The target was the putative type II restriction enzyme MjaVIP (mjaVIRP) from Methanocaldococcus jannaschii. The site was a largely helical surface, with hydrophobic residues flanked by charged ones, and an 83-residue minibinder met it mainly through its first and third helices.

Target sequence: MLHFGGFIMEINHISKILEKEREEYIRNKVEEYLKQGFSKDDAVNKANQSWRTYIGHRIQDVIYNLLKKFLKDSGLKVTTDKALNNRNLPEELDKVKRLIAINYGEYLFLPDADVIVYKVENNDIKIIAIISVKNSFRERRFETTYWKLKLKESPVTSHIKVFLATPDKDNEISYKCPNGKPKKMRIILEYELDGIYFLKEDFEETEKAKHFGKIVEDIIEISKKL

Starting binder sequence: SEEEEKILELLWKALFLLWEARYLAEKGDYEEAIKKLEEAVKLLEEALKIAKELGNEELIKLVEDLLKRVKYLIEEIKKKLEE

Predicted starting complex, target first:
């Protein structure tokens, strides 16, 4: 299948870029923490934690900018969890925030939505999709599925598509078990979410598991049915 | 180092252009897709120059492999234009 679905970058290119960036980042951060007086072991642990946050934001920025650029002509708008947490929200973004918030009695929480796609029709806002970005699945591996289930519980949010975007750096959901079956985590995520979009090429494509390059087309198609 | 940070930034910009070109090609906008890939080639050639000045063999190989891939994609899209 080499029709332009074969634009998928080779797994080694993305993985190698991520590896080199991690090496440079960790080296600089360990040096920084040592200067602050941390022990070597603490500096390494802090650097690794810092890296996970950094790489998540970097991938999120790529996804945000790509979606914003290509969805504009389709009448779709894109925002982020960071923008929604600003104190002085424009009225439009305040409405977006309220439309995705989940009620826990006297508290309102935003789902773990790194990127939010919505449209405005006749002064109404309709949330199309949220995208969660995960670099790896070492901790909170099913957090995205939890938020999908919570959004599904209310008729006002049940239409919202929940996507996962991931390089799956450690092959935790892209590779199969030795017996040829998908890993349990892959099965559950693919079943519960509306789509998984891989920033790598070494995985089995399915109706819900696709190369990241397909996310723009899929979002546009979904928005036309709403 | 500052030079290695520059190479990595150029690589990320090239990746963004590659994903952009993929989207354009899937919509059938082949000429614009080629333009984006050609821009990525220029960025990768700049990254390769810096990597060679540093003598960083791992970065040189990474950039060369990615550059080969992007040039391959340009040729594949050009074939589609002729159809």
């Amino acid at each position: 299948m080499l029709h332009f679905g074969g634009f998928i970058m080779e797994i080694n290119h993305i993985s190698k870029i991520l590896e080199k960036e991690r090496e440079e980042y960790i080296r600089n951060k360990v040096e920084e923490y040592l200067k602050q007086g941390f022990s070597k072991d603490d500096a390494v642990n802090k650097a690794n934690q810092s890296w996970r946050t950094y790489i998540g934001h970097r991938i999120q920025d790529v996804i945000y900018n790509l979606l914003k650029k290509f969805l504009k002509d389709s009448g779709l708008k894109v925002t982020t969890d960071k923008a929604l947490n600003n104190r002085n929200l424009p009225e439009e973004l305040d409405k977006v925030k309220r439309l995705i918030a989940i009620n826990y009695g006297e508290y309102l929480f935003l789902p773990d939505a790194d990127v939010i796609v919505y449209k405005v029709e006749n002064n109404d806002i309709k949330i199309i999709a949220i995208i969660s970005v995960k670099n790896s699945f070492r901790e909170r591996r099913f957090e995205t599925t939890y938020w999908k289930l919570k959004l599904k519980e209310s008729p006002v949010t049940s239409h919202i598509k929940v996507f996962l975007a991931t390089p799956d750096k450690d092959n935790e959901i892209s590779y199969k078990c030795p017996n040829g079956k998908p890993k349990k985590m892959r099965i559950i995520l693919e079943y519960e979410l509306d789509g998984i979009y891989f920033l790598k090429e070494d995985f089995e494509e399915t109706e819900k598991a696709k190369h990241f390059g397909k996310i723009v087309e899929d979002i546009i198609e979904i928005s036309k049915k709403l | 180092s500052e030079e290695e940070e520059k190479i990595l930034e150029l690589l990320w910009k090239a990746l963004f252009l590659l994903w952009e070109a993929r989207y354009l090609a899937e919509k059938g906008d082949y000429e614009e897709a080629i333009k984006k890939l050609e821009e990525a080639v220029k960025l990768l050639e700049e990254a390769l120059k810096i990597a060679k000045e540093l003598g960083n063999e791992e970065l040189i190989k990474l950039v060369e492999d990615l550059l080969k891939r992007v040039k391959y994609l340009i040729e594949e899209i050009k074939k589609k234009l002729e159809e």

All structures and effects on binding described here were computed predictions, and none was measured.

## Mutant 1: Glu5→Arg/Tyr72→Glu

Binder Glu5, in helix 1, lay near the like-charged target Glu24, while binder Tyr72, in helix 3, had no steady partner. The predicted effect on binding, judged against the starting design, was neutral. Arg5 formed a salt bridge with target Glu24, but exposed ion pairs often contribute little. Neither substitution was kept.

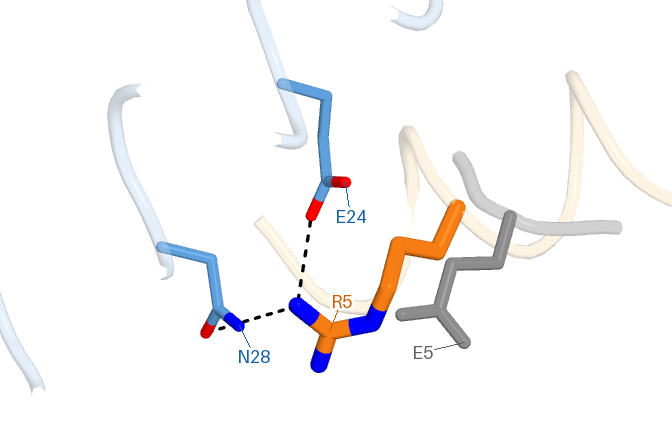
Glu5→Arg, with the old side chain in gray, the new one in orange and target Glu24 and Asn28 in blue. Each close-up shows one of several predicted models, with close polar atoms joined by dashes; some don't hold up in repeat predictions, and the text doesn't count them.

## Mutant 2: Leu15→Phe/Arg22→Leu/Asp65→Arg

Binder Leu15 and Arg22, in helix 1, touched target Ile17 and Gly5, respectively, and binder Asp65, in helix 3, touched target His13. Predicted recognition was poorer than in the starting design, which was retained. The complex could not be modelled reliably, leaving the cause unresolved.

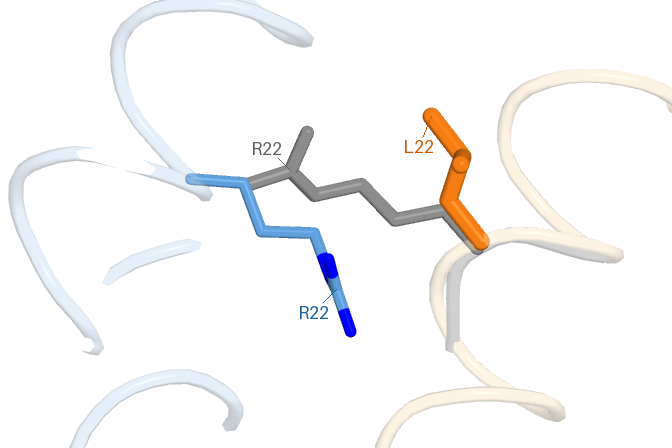
Binder Arg22→Leu near the target's own Arg22, with the old binder overlaid on the new pose.

## Mutant 3: Tyr72→Glu

Binder Tyr72, which lacked a lasting target contact, was replaced alone. The change seemed to do nothing for predicted binding and was dropped. Glu72 also found no partner, which probably explained the tolerance.

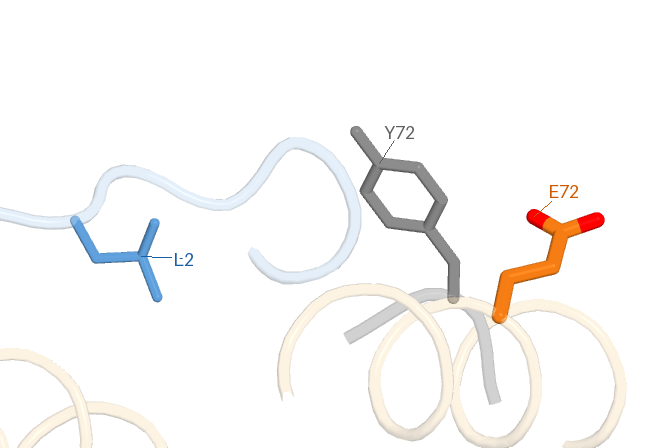
Tyr72→Glu, shown with target Leu2.

## Mutant 4: Tyr23→Phe

Binder Tyr23, in helix 1, rested against target Phe70 and Val216. The binder bearing Tyr23→Phe was predicted to stick far better than the starting design and became the best design so far.

Phe23 kept both partners and added target Leu66, Phe212, Gly213 and Ile215. Burying a hydroxyl without a hydrogen-bond partner is costly, so its removal probably let the ring settle into this hydrophobic pocket. The binder also shifted: its Trp12 reached target Tyr54, Ile55 and Ile59, while its N-terminal end lost polar contacts with target Glu24 and Arg27.

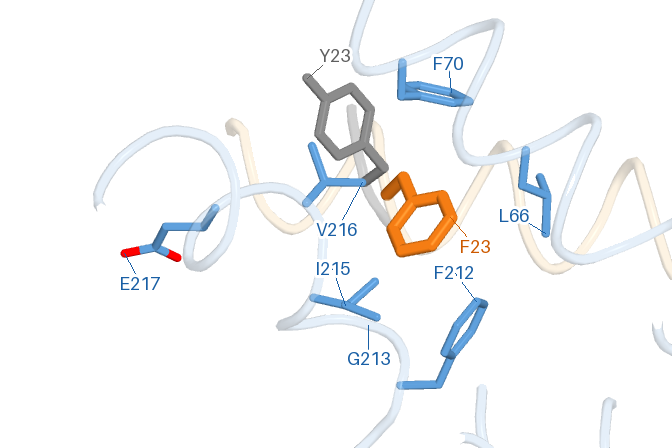
Tyr23→Phe among target Leu66, Phe70, Phe212, Gly213, Ile215 and Val216.

## Mutant 5: Leu18→Lys/Glu58→Gln

Binder Leu18, in helix 1, lay against target Glu10 and Ile14, and binder Glu58, in helix 3, formed a salt bridge with target Lys20. With both replaced, the computed verdict was severe impairment, and the mutant was discarded. No reliable binding arrangement emerged. Placing a charge against hydrophobic surface, losing the salt bridge, or both could have been responsible.

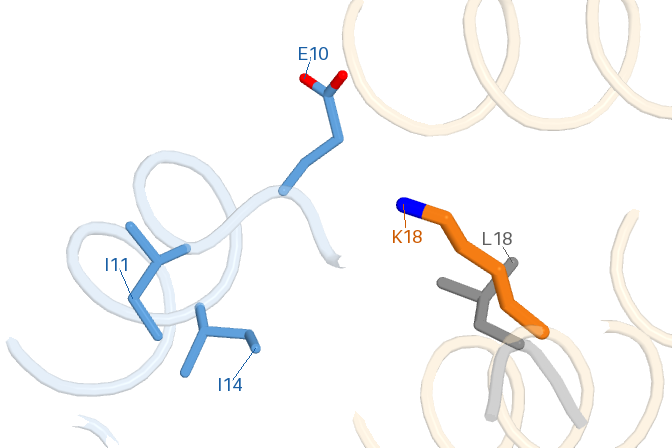
Leu18→Lys beside target Glu10, Ile11 and Ile14.

## Mutant 6: Leu8→Tyr/Arg22→Leu/Asp65→Arg

Binder Leu8, in helix 1, touched target Glu21, and binder Asp65 touched target His13. Binder Arg22 now lay against target Phe4 and Phe7 and hydrogen-bonded to target His211. The substitutions rendered the binder neither more nor less potent in the prediction and were not kept.

Tyr8 hydrogen-bonded to target Glu24, Leu22 retained the aromatic partners but lost target His211, and Arg65 approached the like-charged target Lys16. Gains and losses may have cancelled.

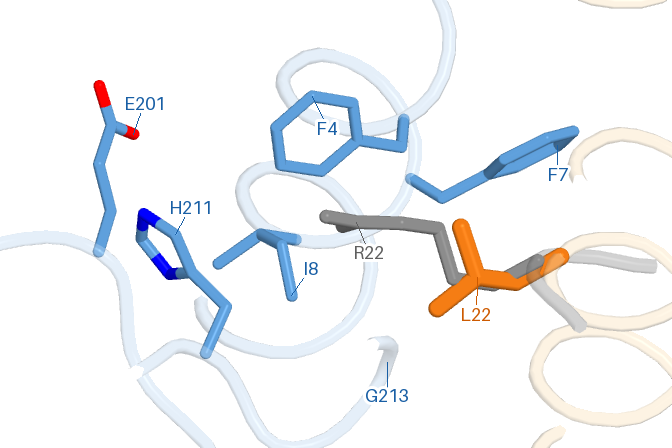
Arg22→Leu with target Phe4, Phe7, Ile8 and His211.

## Mutant 7: Glu5→Arg/Lys13→Glu/Trp19→Phe

In binder helix 1, Glu5 and Lys13 had no steady partners, whereas Trp19 contacted target Ile11, Leu66, Leu199, His211 and Phe212. The predicted effect, judged against the best design so far, was reduced binding, and the set was dropped.

Phe19 no longer reached target Ile11 or His211, suggesting that the smaller ring underfilled the pocket. Binder Arg5 paired with target Glu24, and binder Glu13 remained unengaged.

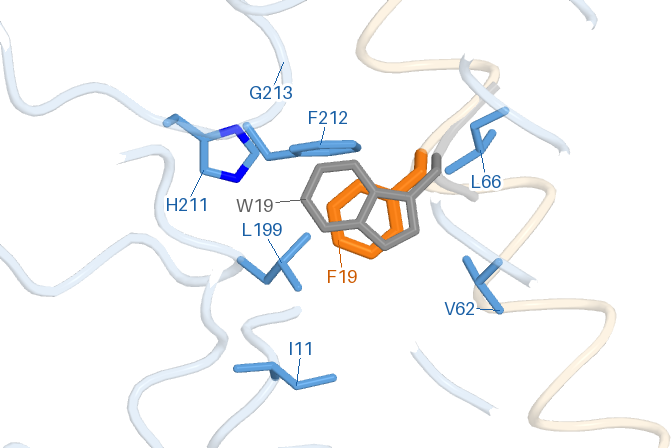
Trp19→Phe among target Ile11, Leu66, Leu199, His211 and Phe212.

## Mutant 8: Glu5→Arg/Lys13→Glu

The same two unengaged binder residues were replaced, this time with Trp19 intact. Predicted recognition about equalled that of the best design so far, which stayed unchanged. Arg5 formed salt bridges with target Glu21 and Glu24, perhaps offset by its closeness to target Arg58. The comparison implicated Trp19→Phe in the previous loss.

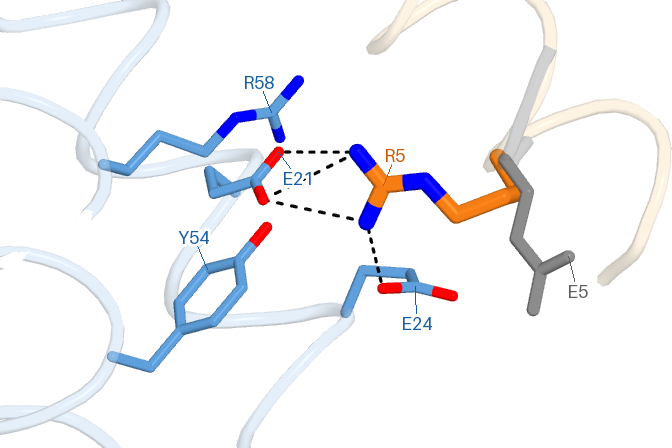
Glu5→Arg near target Glu21, Glu24, Tyr54 and Arg58, with the old binder overlaid on the new pose.

## Mutant 9: Leu8→Tyr/Leu15→Phe/Arg22→Leu

Binder Leu8 touched target Glu21, binder Leu15 touched target Ile14, and binder Arg22 met target Phe4, Phe7 and His211. The combination seemed to help predicted binding and became the best design so far.

Tyr8 hydrogen-bonded to target Glu24, Phe15 spanned target Ile14 and Ile17, and Leu22 nestled against target Phe7 and Ile8. Fuller hydrophobic packing was a plausible cause, although no substitution was isolated. The last two had also appeared in mutant 2, so their value apparently depended on the surrounding sequence.

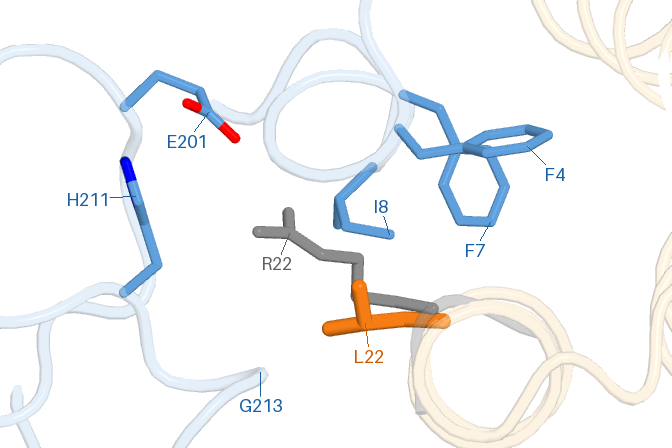
Arg22→Leu beside target Phe4, Phe7, Ile8 and His211.

## Mutant 10: Ile50→Lys

Binder Ile50, in helix 2, made no persistent target contact. With lysine introduced, the computed verdict was impairment, and the substitution was not kept. Lys50 also stayed clear of the target. Binder Tyr8 lost its hydrogen bond to target Glu24, and binder Phe16 lost target Val62, but the contacts offered no direct explanation.

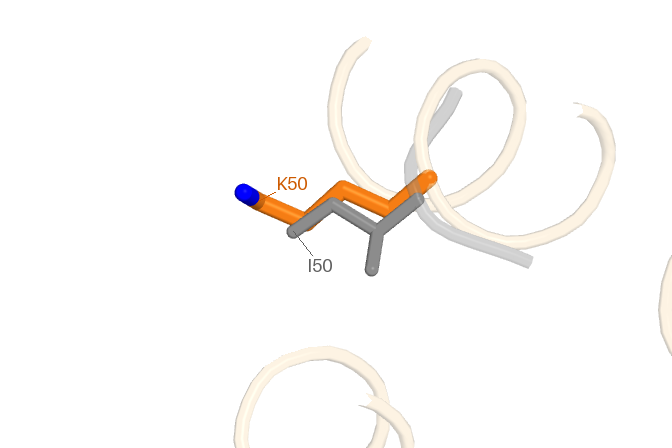
Ile50→Lys, with no target residue close enough to be drawn.

## Mutant 11: Leu43→Glu/Asp65→Arg

Binder Leu43, in helix 2, had no steady target partner, and binder Asp65 still touched target His13. The pair rendered the binder less potent in the prediction and was discarded. Arg65 kept that contact but lay near target Lys16, while binder Glu43 remained outside the interface. Charge repulsion or a disturbance within the binder was possible, but neither was established.

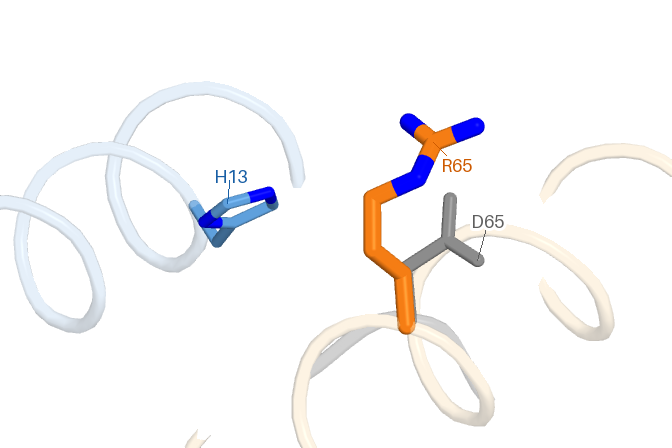
Asp65→Arg beside target His13.

## Mutant 12: Ile50→Lys/Asp65→Arg/Tyr72→Lys

Of these binder residues, only Asp65 steadily touched the target, at His13. The predicted effect on binding was an improvement, making this the best design so far.

Arg65 only grazed target His13, and neither lysine found a partner. Elsewhere, binder Phe15, Ala21 and Lys27 gained contacts with target Leu18, Phe7 and Phe70, respectively. The benefit may have been indirect, and the contacts did not explain why Ile50→Lys was unfavorable alone yet acceptable here.

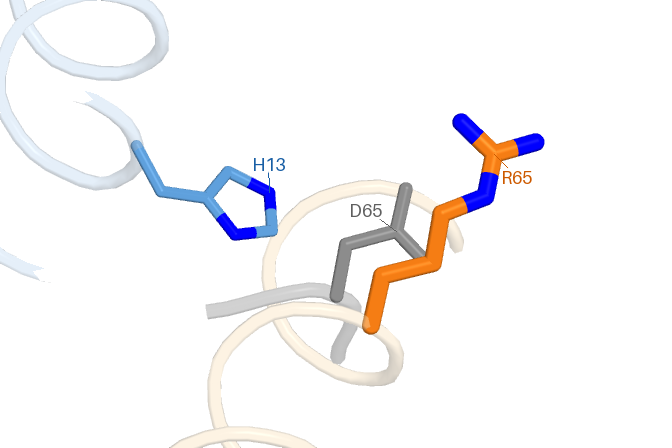
Asp65→Arg, shown with target His13.

## Mutant 13: Trp12→Phe

Binder Trp12, in helix 1, lay among target Leu18, Ile55, Arg58, Ile59 and Val62 and hydrogen-bonded to target Glu21. The binder bearing Trp12→Phe was predicted to stick far worse than the best design so far, so tryptophan stayed.

Phe12 retained only target Leu18 and Arg58, the binder shifted, and its Phe15 and Phe16 lost contacts. Phenylalanine lacks both the bulk and the hydrogen-bond donor of the indole ring, and either loss could have mattered.

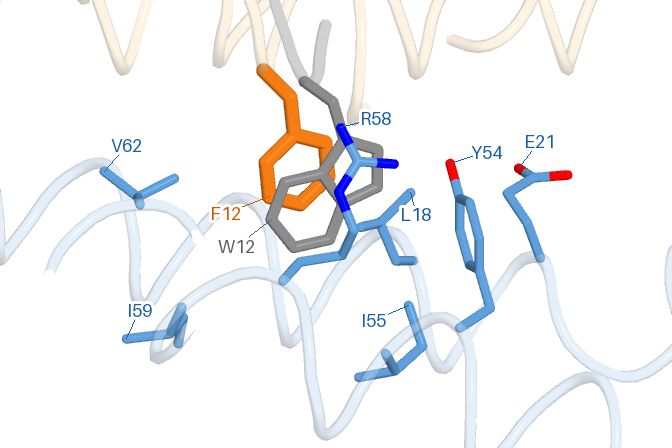
Trp12→Phe among target Leu18, Glu21, Ile55, Arg58, Ile59 and Val62.

## Mutant 14: Glu5→Arg/Leu43→Glu

Neither Glu5 nor Leu43 of the binder consistently touched the target. With both replaced, the computed verdict was essentially no change, and the pair was not kept. Neither new side chain engaged the target, consistent with peripheral roles.

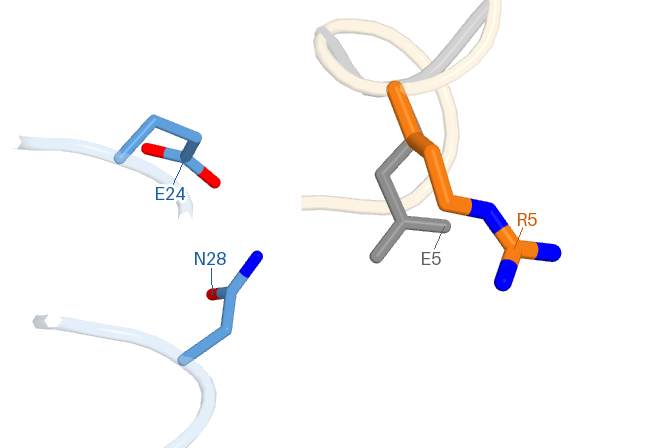
Glu5→Arg, shown with target Glu24 and Asn28.

## The final design and the target's preferences

Mutant 12 was the best overall and was predicted to bind far better than the starting design, with a confidently modelled interface. It carried Leu8→Tyr/Leu15→Phe/Arg22→Leu/Tyr23→Phe/Ile50→Lys/Asp65→Arg/Tyr72→Lys.

Final binder sequence: SEEEEKIYELLWKAFFLLWEALFLAEKGDYEEAIKKLEEAVKLLEEALKKAKELGNEELIKLVERLLKRVKKLIEEIKKKLEE

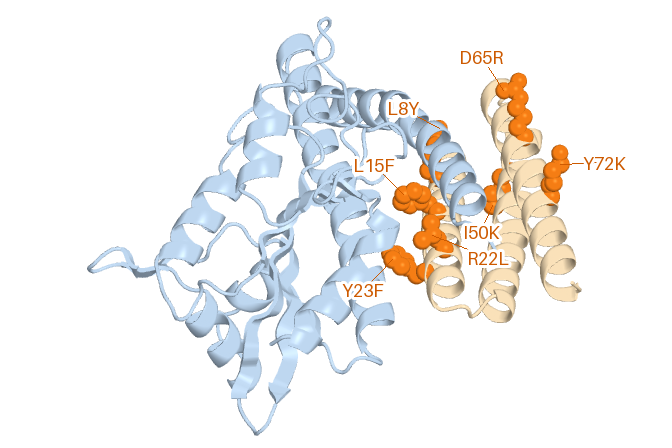
The final complex, with the target in pale blue, the binder in pale orange and side chains differing from the start as orange spheres.

The predictions favored a hydrophobic, largely aromatic face on binder helix 1. The clearest preferences were Phe23, in the pocket around target Leu66, Phe70 and Phe212, and Trp12, which combined broad packing with a hydrogen bond to target Glu21. Between them, binder position 19 also appeared to need tryptophan. Binder Tyr8, Phe15 and Leu22 were favored as a group once Phe23 was present, as were Lys50, Arg65 and Lys72 later, for less evident reasons.

Added salt bridges at binder position 5 brought no predicted gain in the combinations tried. The predictions argued against shrinking either interface tryptophan to phenylalanine, leaving a hydroxyl on the ring at position 23, or jointly giving up the binder's hydrophobic Leu18 and acidic Glu58.